# A nanobody against a gammaproteobacterial SnoaL-like protein

The target, a SnoaL-like protein from Gammaproteobacteria: MPLNKSTIDRFMALFNENRPDVDALMEECYSSQVLFRDPLVERRGRKALARYLKDAYANVIRCEFDYGEPVRGSRQVTIPWTMTLEHRRLARGAPIHVDGITLLQGDTDSIEYHRDYYDAGQLIYENVPLLGSVIRWIRRQAA

The starting nanobody: QVQLQESGGGLVQAGGSLRLSCAASGNIKSIRQGGWYRQAPGKEREFVAAIISGTTPIYADSVKGRFTISRDNAKNTVYLQMNSLKPEDTAVYYCASAIFKYWGQGTQVTVSS

Backbone model:
């Protein structure tokens, strides 16, 4: 059974809080067997995912998603978004805008697969330009 | 306001190829996110492919390996190259952009057996 509309709406509402309620996300939205993937990490299971999300939001001042229309298919849902992020360690706390797409798969009321697609370089390197340039140069030397 | 114009649809025999284009105009500087969706008669609109800057393109399982999405920022255009077409690919194909708040009018793709 495809993910139902109420699960998708609840998912978007919980993530669109300035500091998402990670425990509610795990209980209300995710399968215990969830596979999560983004440009930085892969995590399996609610425990690992919850830890990752809590760590990711630890230095967030403000995080807001402008979601586009979810497109529901029989096997997957795609949700485009723009994130406005203010983070203590990026861009001196100035707002950062990142475009992305979330792909969800699951059964009725339980998300089993969550993958975020966004430009991690846009997030890190463009908003910490000196550090990003040095990291990019080091990677070339290590290759 | 943004206008999206699809082109390149048509009638093709199974196994054939088509290339769809989606040109953006209006109050938009460049396409940062672009996607293709399709809707067959009597079915819900379904995801086909998407591309955003700096990431690997995303494909629905049913088209992976046969379809390729790309974009040309200079022309504000997103392309969908469709190879090895099958009758089940028959649908109206829609382009979407800018967090999918803007949609084109659709272009018909018909694949005959």
């Amino acid at each position: 059974m495809p993910l139902n509309k109420s699960t998708i709406d609840r998912f978007m509402a919980l993530f669109n809080e300035n500091r998402p309620d990670v425990d509610a996300l795990m209980e209300e939205c995710y399968s215990s067997q969830v596979l999560f993937r983004d440009p930085l990490v892969e995590r399996r299971g609610r425990k690992a995912l919850a830890r990752y999300l809590k760590d990711a939001y630890a230095n967030v001042i403000r995080c807001e998603f402008d979601y586009g229309e979810p497109v529901r298919g029989s096997r997957q849902v795609t949700i485009p978004w723009t994130m406005t992020l203010e983070h203590r360690r990026l861009a001196r706390g100035a707002p950062i805008h990142v475009d992305g797409i979330t792909l969800l798969q699951g059964d009725t009321d339980s998300i089993e697969y969550h993958r975020d697609y966004y430009d991690a370089g846009q997030l890190i390197y463009e908003n910490v330009p000196l550090l990003g340039s040095v990291i990019r140069w080091i990677r070339r030397q290590a290759a | 306001q943004v206008q999206l114009q699809e082109s390149g649809g048509g009638l093709v025999q199974a196994g054939g190829s088509l290339r769809l284009s989606c040109a953006a105009s209006g109050n938009i500087k460049s396409i940062r996110q672009g996607g293709w969706y399709r809707q067959a008669p009597g079915k819900e609109r379904e995801f086909v492919a998407a591309i955003i800057s700096g990431t690997t393109p995303i494909y629905a399982d049913s088209v992976k390996g046969r379809f390729t999405i790309s974009r040309d920022n200079a022309k504000n255009t997103v392309y969908l190259q469709m190879n090895s077409l099958k009758p089940e690919d028959t649908a109206v194909y829609y382009c979407a952009s800018a967090i999918f708040k803007y949609w084109g009018q659709g272009t018909q793709v018909t694949v005959s057996s």

The site lay mainly on the target's strands and adjoining loops. The nanobody's CDR2 covered target Gly100, Ile101 and Tyr117, CDR3 lay against target Pro80, Trp81 and Thr82, and the framework met target Val71 and Thr78. CDR1 reached target Gly100 and the helical Gln122.

All structures and binding outcomes here were computed, and none was measured. Numbering runs sequentially along each chain rather than by an antibody scheme, and mutations always refer to the binder.

## CDR1 and CDR2

The first design was p.Arg32His/p.Thr56Gln. Arg32 in CDR1 had hydrogen-bonded to target Gln122, while Thr56 in CDR2 grazed target Tyr117. Predicted binding was essentially unchanged, and the starting nanobody remained the running best. His32 made no lasting contact and Gln56 only brushed target Asp119 and Gln122, so the lost hydrogen bond was perhaps worth little.

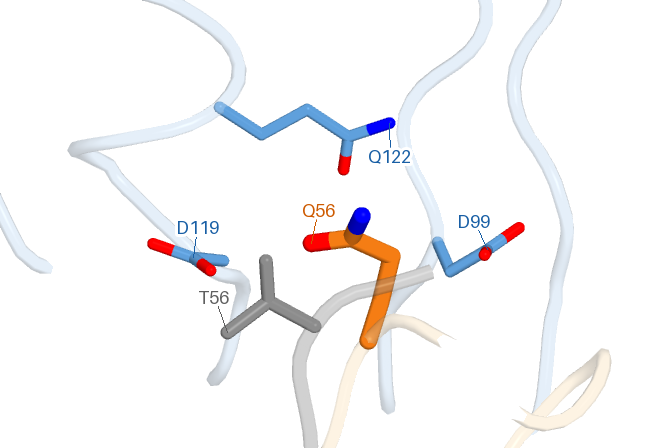
Close-up of p.Thr56Gln with target Asp99, Asp119 and Gln122, the old binder laid onto the new pose (old side chain gray, new one orange, target residues blue). These views use one predicted model apiece and draw its polar contacts as dashes; the text counts only contacts that most of the models share.

Next, p.Lys29Leu replaced a CDR1 lysine that had no persistent contact with the target. It made no appreciable difference to predicted binding and was not kept. Leucine was equally unengaged, which suggested that the position lay outside the interface.

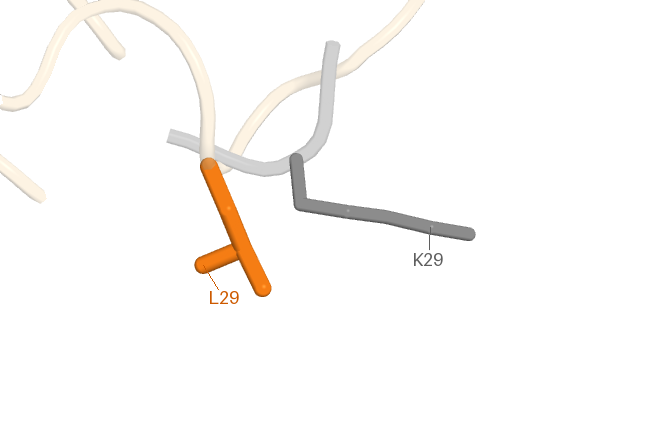
Close-up of p.Lys29Leu, the old binder laid onto the new pose, with no target residue near enough to draw.

In CDR2, p.Ser53Ala removed the hydroxyl from a serine that just reached target Asp119. This design was a poorer predicted binder and was dropped. It could not be placed reliably on the target. The hydroxyl may have mattered more than its faint contact implied.

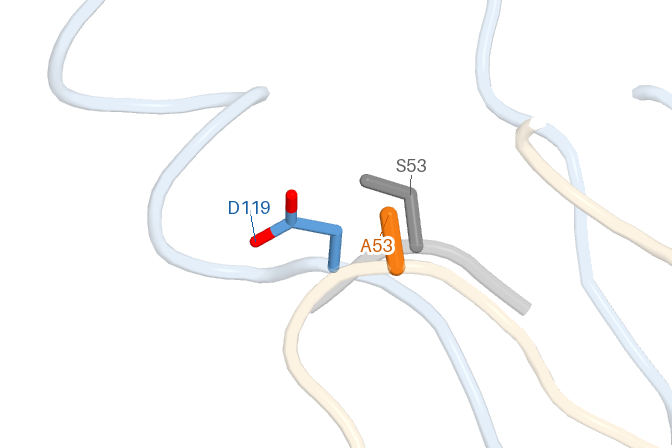
Close-up of p.Ser53Ala with target Asp119.

## CDR3 and the flank of CDR2

The design p.Ile58Leu/p.Ile99Thr altered Ile58 in CDR2, which lay against target Ile101 and Tyr117, and Ile99 in CDR3, which rested on target Asp66, Trp81 and Thr82. A large predicted loss ruled it out. No dependable pose emerged, so either the reshaped side chain at 58 or the smaller, more polar one at 99 could have been responsible.

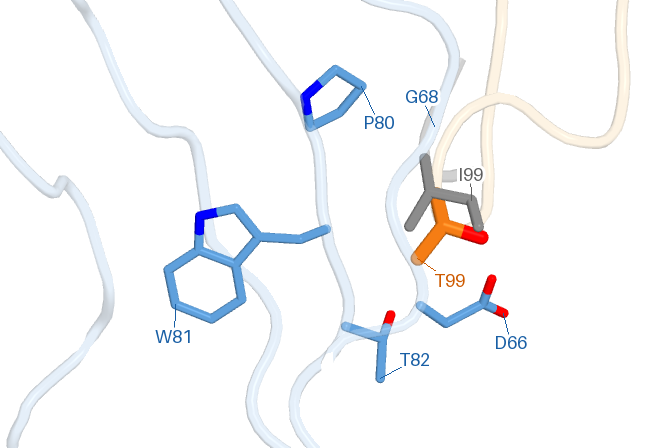
Close-up of p.Ile99Thr with target Asp66, Gly68, Pro80, Trp81 and Thr82.

With p.Ile99Pro, the isoleucine on target Asp66, Trp81 and Thr82 became a rigid ring. Predicted binding stayed level, and the start was retained. The nanobody shifted, with proline packing only on target Thr82. Isoleucine's particular contacts were apparently dispensable.

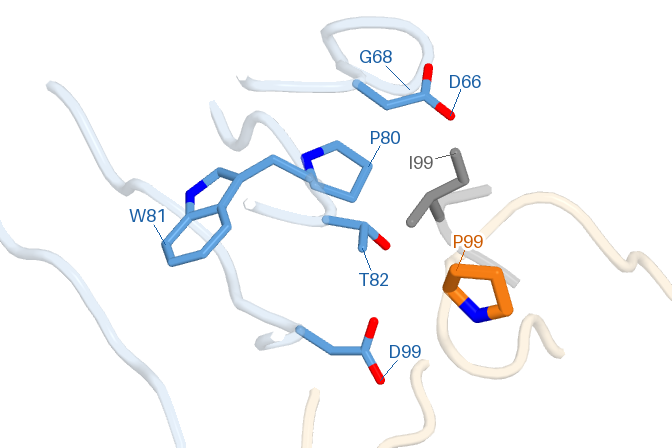
Close-up of p.Ile99Pro with target Asp66, Gly68, Pro80, Trp81, Thr82 and Asp99.

Then p.Thr56Ile/p.Ile99Leu changed the same CDR3 isoleucine together with the threonine at the edge of target Tyr117. The pair gave a predicted gain and became the running best. Ile56 packed against target Asp119, while Leu99 lay on target Pro80 and formed a main-chain hydrogen bond with the backbone of target Glu69. Moving the branch point away from the backbone may have let CDR3 settle closer, though neither mutation was tested alone.

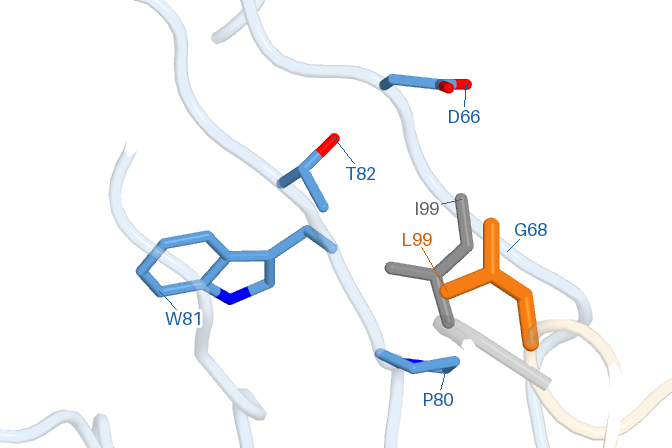
Close-up of p.Ile99Leu with target Asp66, Gly68, Pro80, Trp81 and Thr82.

The design p.Ile56Leu/p.Leu99Thr revisited both residues, Ile56 on target Asp119 and Leu99 on target Glu69 and Pro80. It was predicted to weaken binding and was set aside. Leu56 had no stable partner, and Thr99 packed on target Trp81 without the backbone hydrogen bond. Both recently acquired footholds had gone, and either could have accounted for the result.

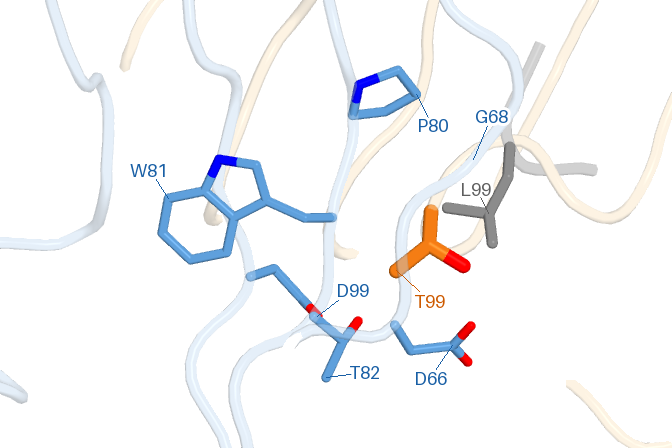
Close-up of p.Leu99Thr with target Asp66, Gly68, Pro80, Trp81, Thr82 and Asp99.

With p.Ile58Val, the side chain resting on target Tyr117 became one carbon shorter. The result was a predicted loss, so isoleucine stayed. Valine still packed on the same tyrosine, leaving no obvious explanation in the contacts.

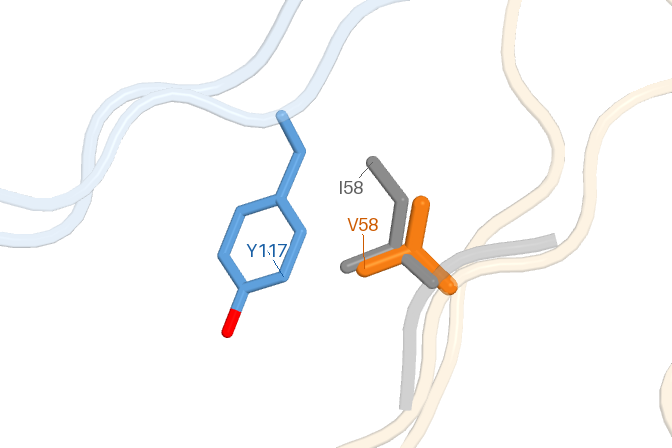
Close-up of p.Ile58Val with target Tyr117, the old binder laid onto the new pose.

## Around target Asp99 and Tyr117

The design p.Ser53Tyr/p.Ile58His put rings in place of Ser53, now in light contact with target Asp99, and Ile58 on target Tyr117. It was a much poorer predicted binder and was discarded. Its position on the target was uncertain. Crowding at 53 and polarity at 58 were both plausible causes.

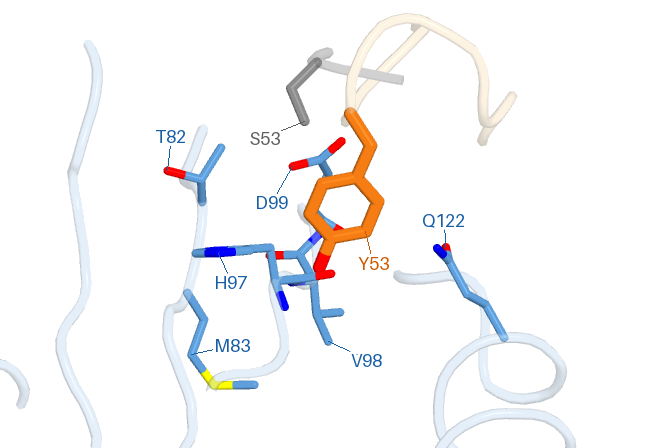
Close-up of p.Ser53Tyr with target Thr82, Met83, His97, Val98, Asp99 and Gln122, the variant laid onto the earlier design's pose.

On its own, p.Ser53Lys brought a long, positive side chain to where serine skimmed target Asp99. This was predicted to weaken binding sharply, and serine was kept. Despite the nearby acid, no convincing complex was found. Taken with the alanine result, this suggested a need for something both small and polar.

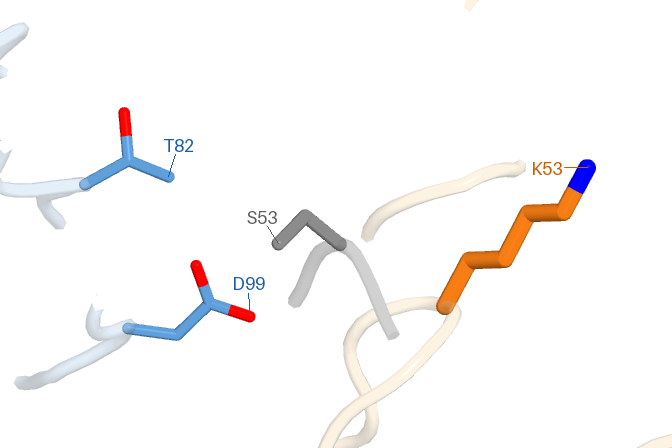
Close-up of p.Ser53Lys with target Thr82 and Asp99, the variant laid onto the earlier design's pose.

In p.Ile52Glu/p.Ser53His, the serine beside target Asp99 changed along with Ile52, which covered target Asp99, Gly100 and Ile101. A large predicted loss left the running best in place. Again there was no trustworthy pose. Glutamate would have brought negative charge against an aspartate and a nonpolar patch, and histidine may have been too bulky.

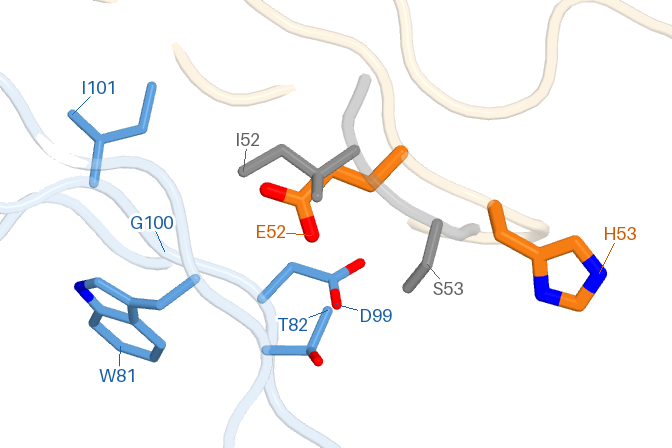
Close-up of p.Ile52Glu/p.Ser53His with target Trp81, Thr82, Asp99, Gly100 and Ile101, the variant laid onto the earlier design's pose.

The design p.Ile58Tyr/p.Leu99Glu replaced the isoleucine on target Tyr117 and the leucine at target Glu69 and Pro80. It too was a far poorer predicted binder and went no further. The binding mode was unresolved. Tyrosine may not have fitted, or glutamate may have been repelled by target Asp66 and Glu69.

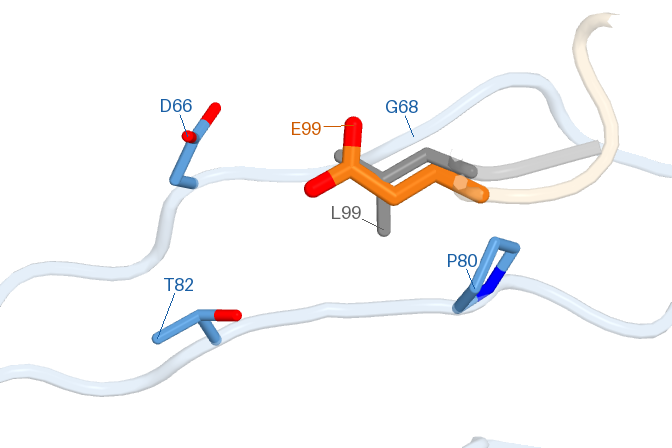
Close-up of p.Leu99Glu with target Asp66, Gly68, Pro80 and Thr82.

With p.Ile52Asn/p.Ile56His, polar residues replaced Ile52 over target Asp99, Gly100 and Ile101, and Ile56 against target Asp119. The outcome was a predicted loss, and both isoleucines stayed. Yet Asn52 hydrogen-bonded to the backbone of target Trp81 and Gly100, and His56 to target Asp119 and Glu126. Polar groups must shed water to make such bonds, which may not have repaid the lost hydrophobic packing.

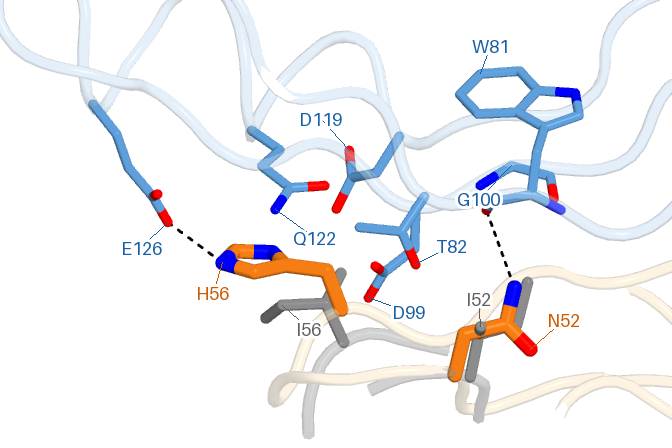
Close-up of p.Ile52Asn/p.Ile56His with target Trp81, Thr82, Asp99, Gly100, Asp119, Gln122 and Glu126.

## Near target Ile101 and Asp119

In CDR1, p.Gln33Ile replaced a glutamine that had bonded to the backbone of target Gly100 at the start but had no regular partner in the running best. The design was a better predicted binder and was carried forward. Ile33 packed on target Pro80, Asp99 and Ile101. A nonpolar side chain probably suited this largely nonpolar patch better than an unpaired amide.

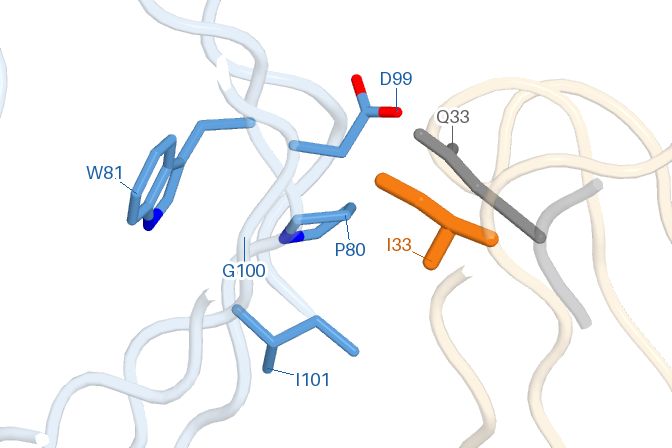
Close-up of p.Gln33Ile with target Pro80, Trp81, Asp99, Gly100 and Ile101, the old binder laid onto the new pose.

Then p.Thr55Arg lengthened a CDR2 residue that only glanced off target Asp119. It was predicted to strengthen binding and joined the running best. Arg55 formed a salt bridge with that aspartate. Charge pairing may have helped here, although the benefit could also have come from removing threonine's branched side chain from the loop.

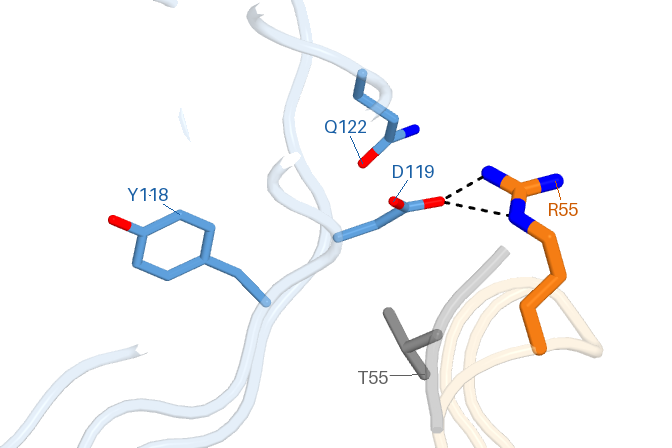
Close-up of p.Thr55Arg with target Tyr118, Asp119 and Gln122.

## The CDR3 edge and CDR2

The design p.Ile58Phe/p.Phe100Ala changed Ile58, now against target Ile101 and Tyr117, and CDR3's Phe100 on target Pro80. It produced a large predicted loss and was not adopted. Phe58 kept only target Tyr117, and Ala100 merely brushed target Glu69, Val71 and Pro80. Binder Arg45 gained target Val71, but binder Arg32 and Ile33 lost their packing on target Asp99 and Ile101 respectively, and binder Tyr37 lost its hydrogen bond to target Thr78. Adding bulk at one spot while removing it at another may have unseated the nanobody.

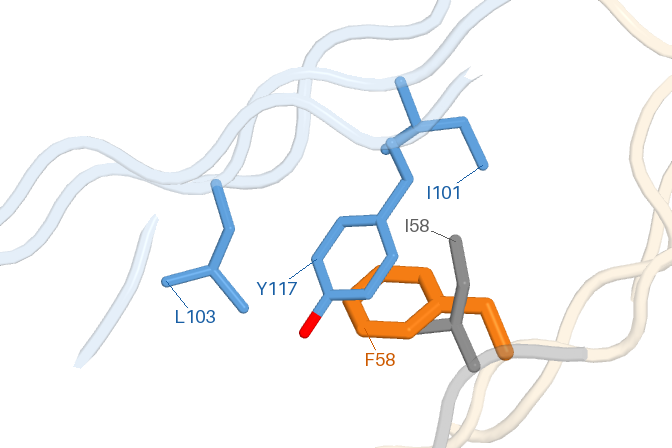
Close-up of p.Ile58Phe with target Ile101, Leu103 and Tyr117.

In p.Ile58Val/p.Phe100Asn, the isoleucine on target Ile101 and Tyr117 was shortened and the phenylalanine on target Pro80 became an amide. This brought a predicted gain and a new running best. Val58 held target Tyr117, while Asn100 hydrogen-bonded to the backbone of target Glu69 and packed on that residue and Pro80. In the framework, Glu44 met target Gly73, Arg45 met target Val71, and Tyr37 traded its hydrogen bond to target Thr78 for packing. Since valine alone had been a predicted loss, asparagine was the likelier contributor, but the background had changed and it was never isolated.

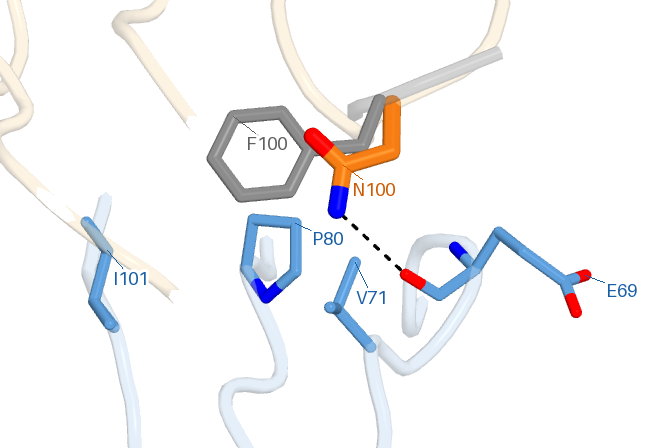
Close-up of p.Phe100Asn with target Glu69, Val71, Pro80 and Ile101.

The mutation p.Arg55Gly removed the side chain that paired with target Asp119. Predicted binding scarcely moved, and the running best kept arginine. Gly55 made no sustained contact, and binder Ile52 exchanged target Asp99 for Tyr118. The salt bridge thus seemed dispensable in this background, perhaps because a more flexible loop compensated.

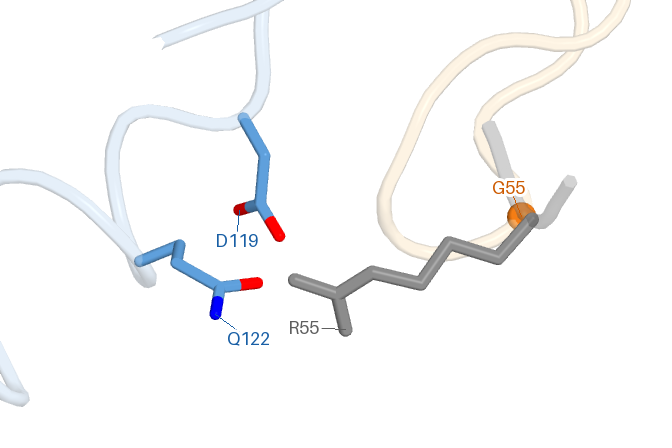
Close-up of p.Arg55Gly with target Asp119 and Gln122.

## What the target wants

The best design overall carried p.Gln33Ile/p.Thr55Arg/p.Thr56Ile/p.Ile58Val/p.Ile99Leu/p.Phe100Asn. It was a far better predicted binder than the start, with a confidently modelled interface.

Its sequence: QVQLQESGGGLVQAGGSLRLSCAASGNIKSIRIGGWYRQAPGKEREFVAAIISGRIPVYADSVKGRFTISRDNAKNTVYLQMNSLKPEDTAVYYCASALNKYWGQGTQVTVSS

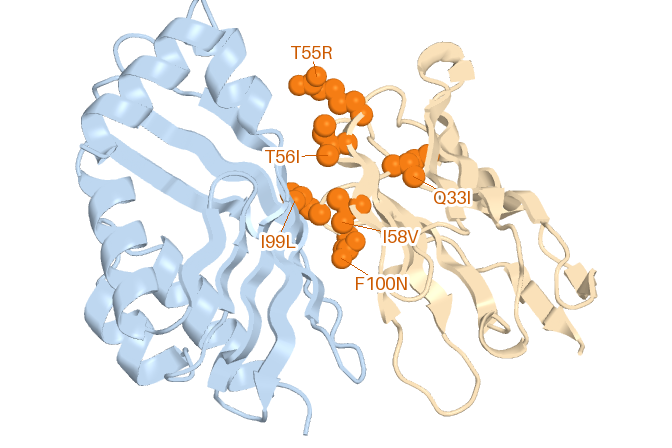
The whole final complex, with the target pale blue, the binder pale orange and side chains that differ from the start as orange spheres.

The predictions favored aliphatic side chains over the target's strands: binder Ile52 across target Gly100 and Ile101, and isoleucine or valine at 58 on target Tyr117. Isoleucine was also preferred at binder 33, although its contacts were not evident in the final model. Along the acidic edge, target Asp99 took a hydrogen bond from binder Ser53 and a salt bridge from binder Arg32. Target Asp119 met binder Ile56 and Arg55, though glycine served about as well at 55.

In CDR3, the favored pair was Leu99 and Asn100, both packing on target Pro80 and hydrogen-bonding to the backbone of target Glu69. The unmutated framework completed the interface, with Tyr37, Arg45, Phe47 and Trp103 around target Val71 and Thr78, Glu44 and Glu46 against target Gly73, and Glu46 bonded to target Ser74.

The predictions argued most clearly against replacing binder Ser53, even with a lysine of complementary charge. They also disfavored designs with polar residues at binder 52, leucine or rings at 58, threonine or glutamate at 99, or alanine at 100, although each of these was seen only alongside another mutation.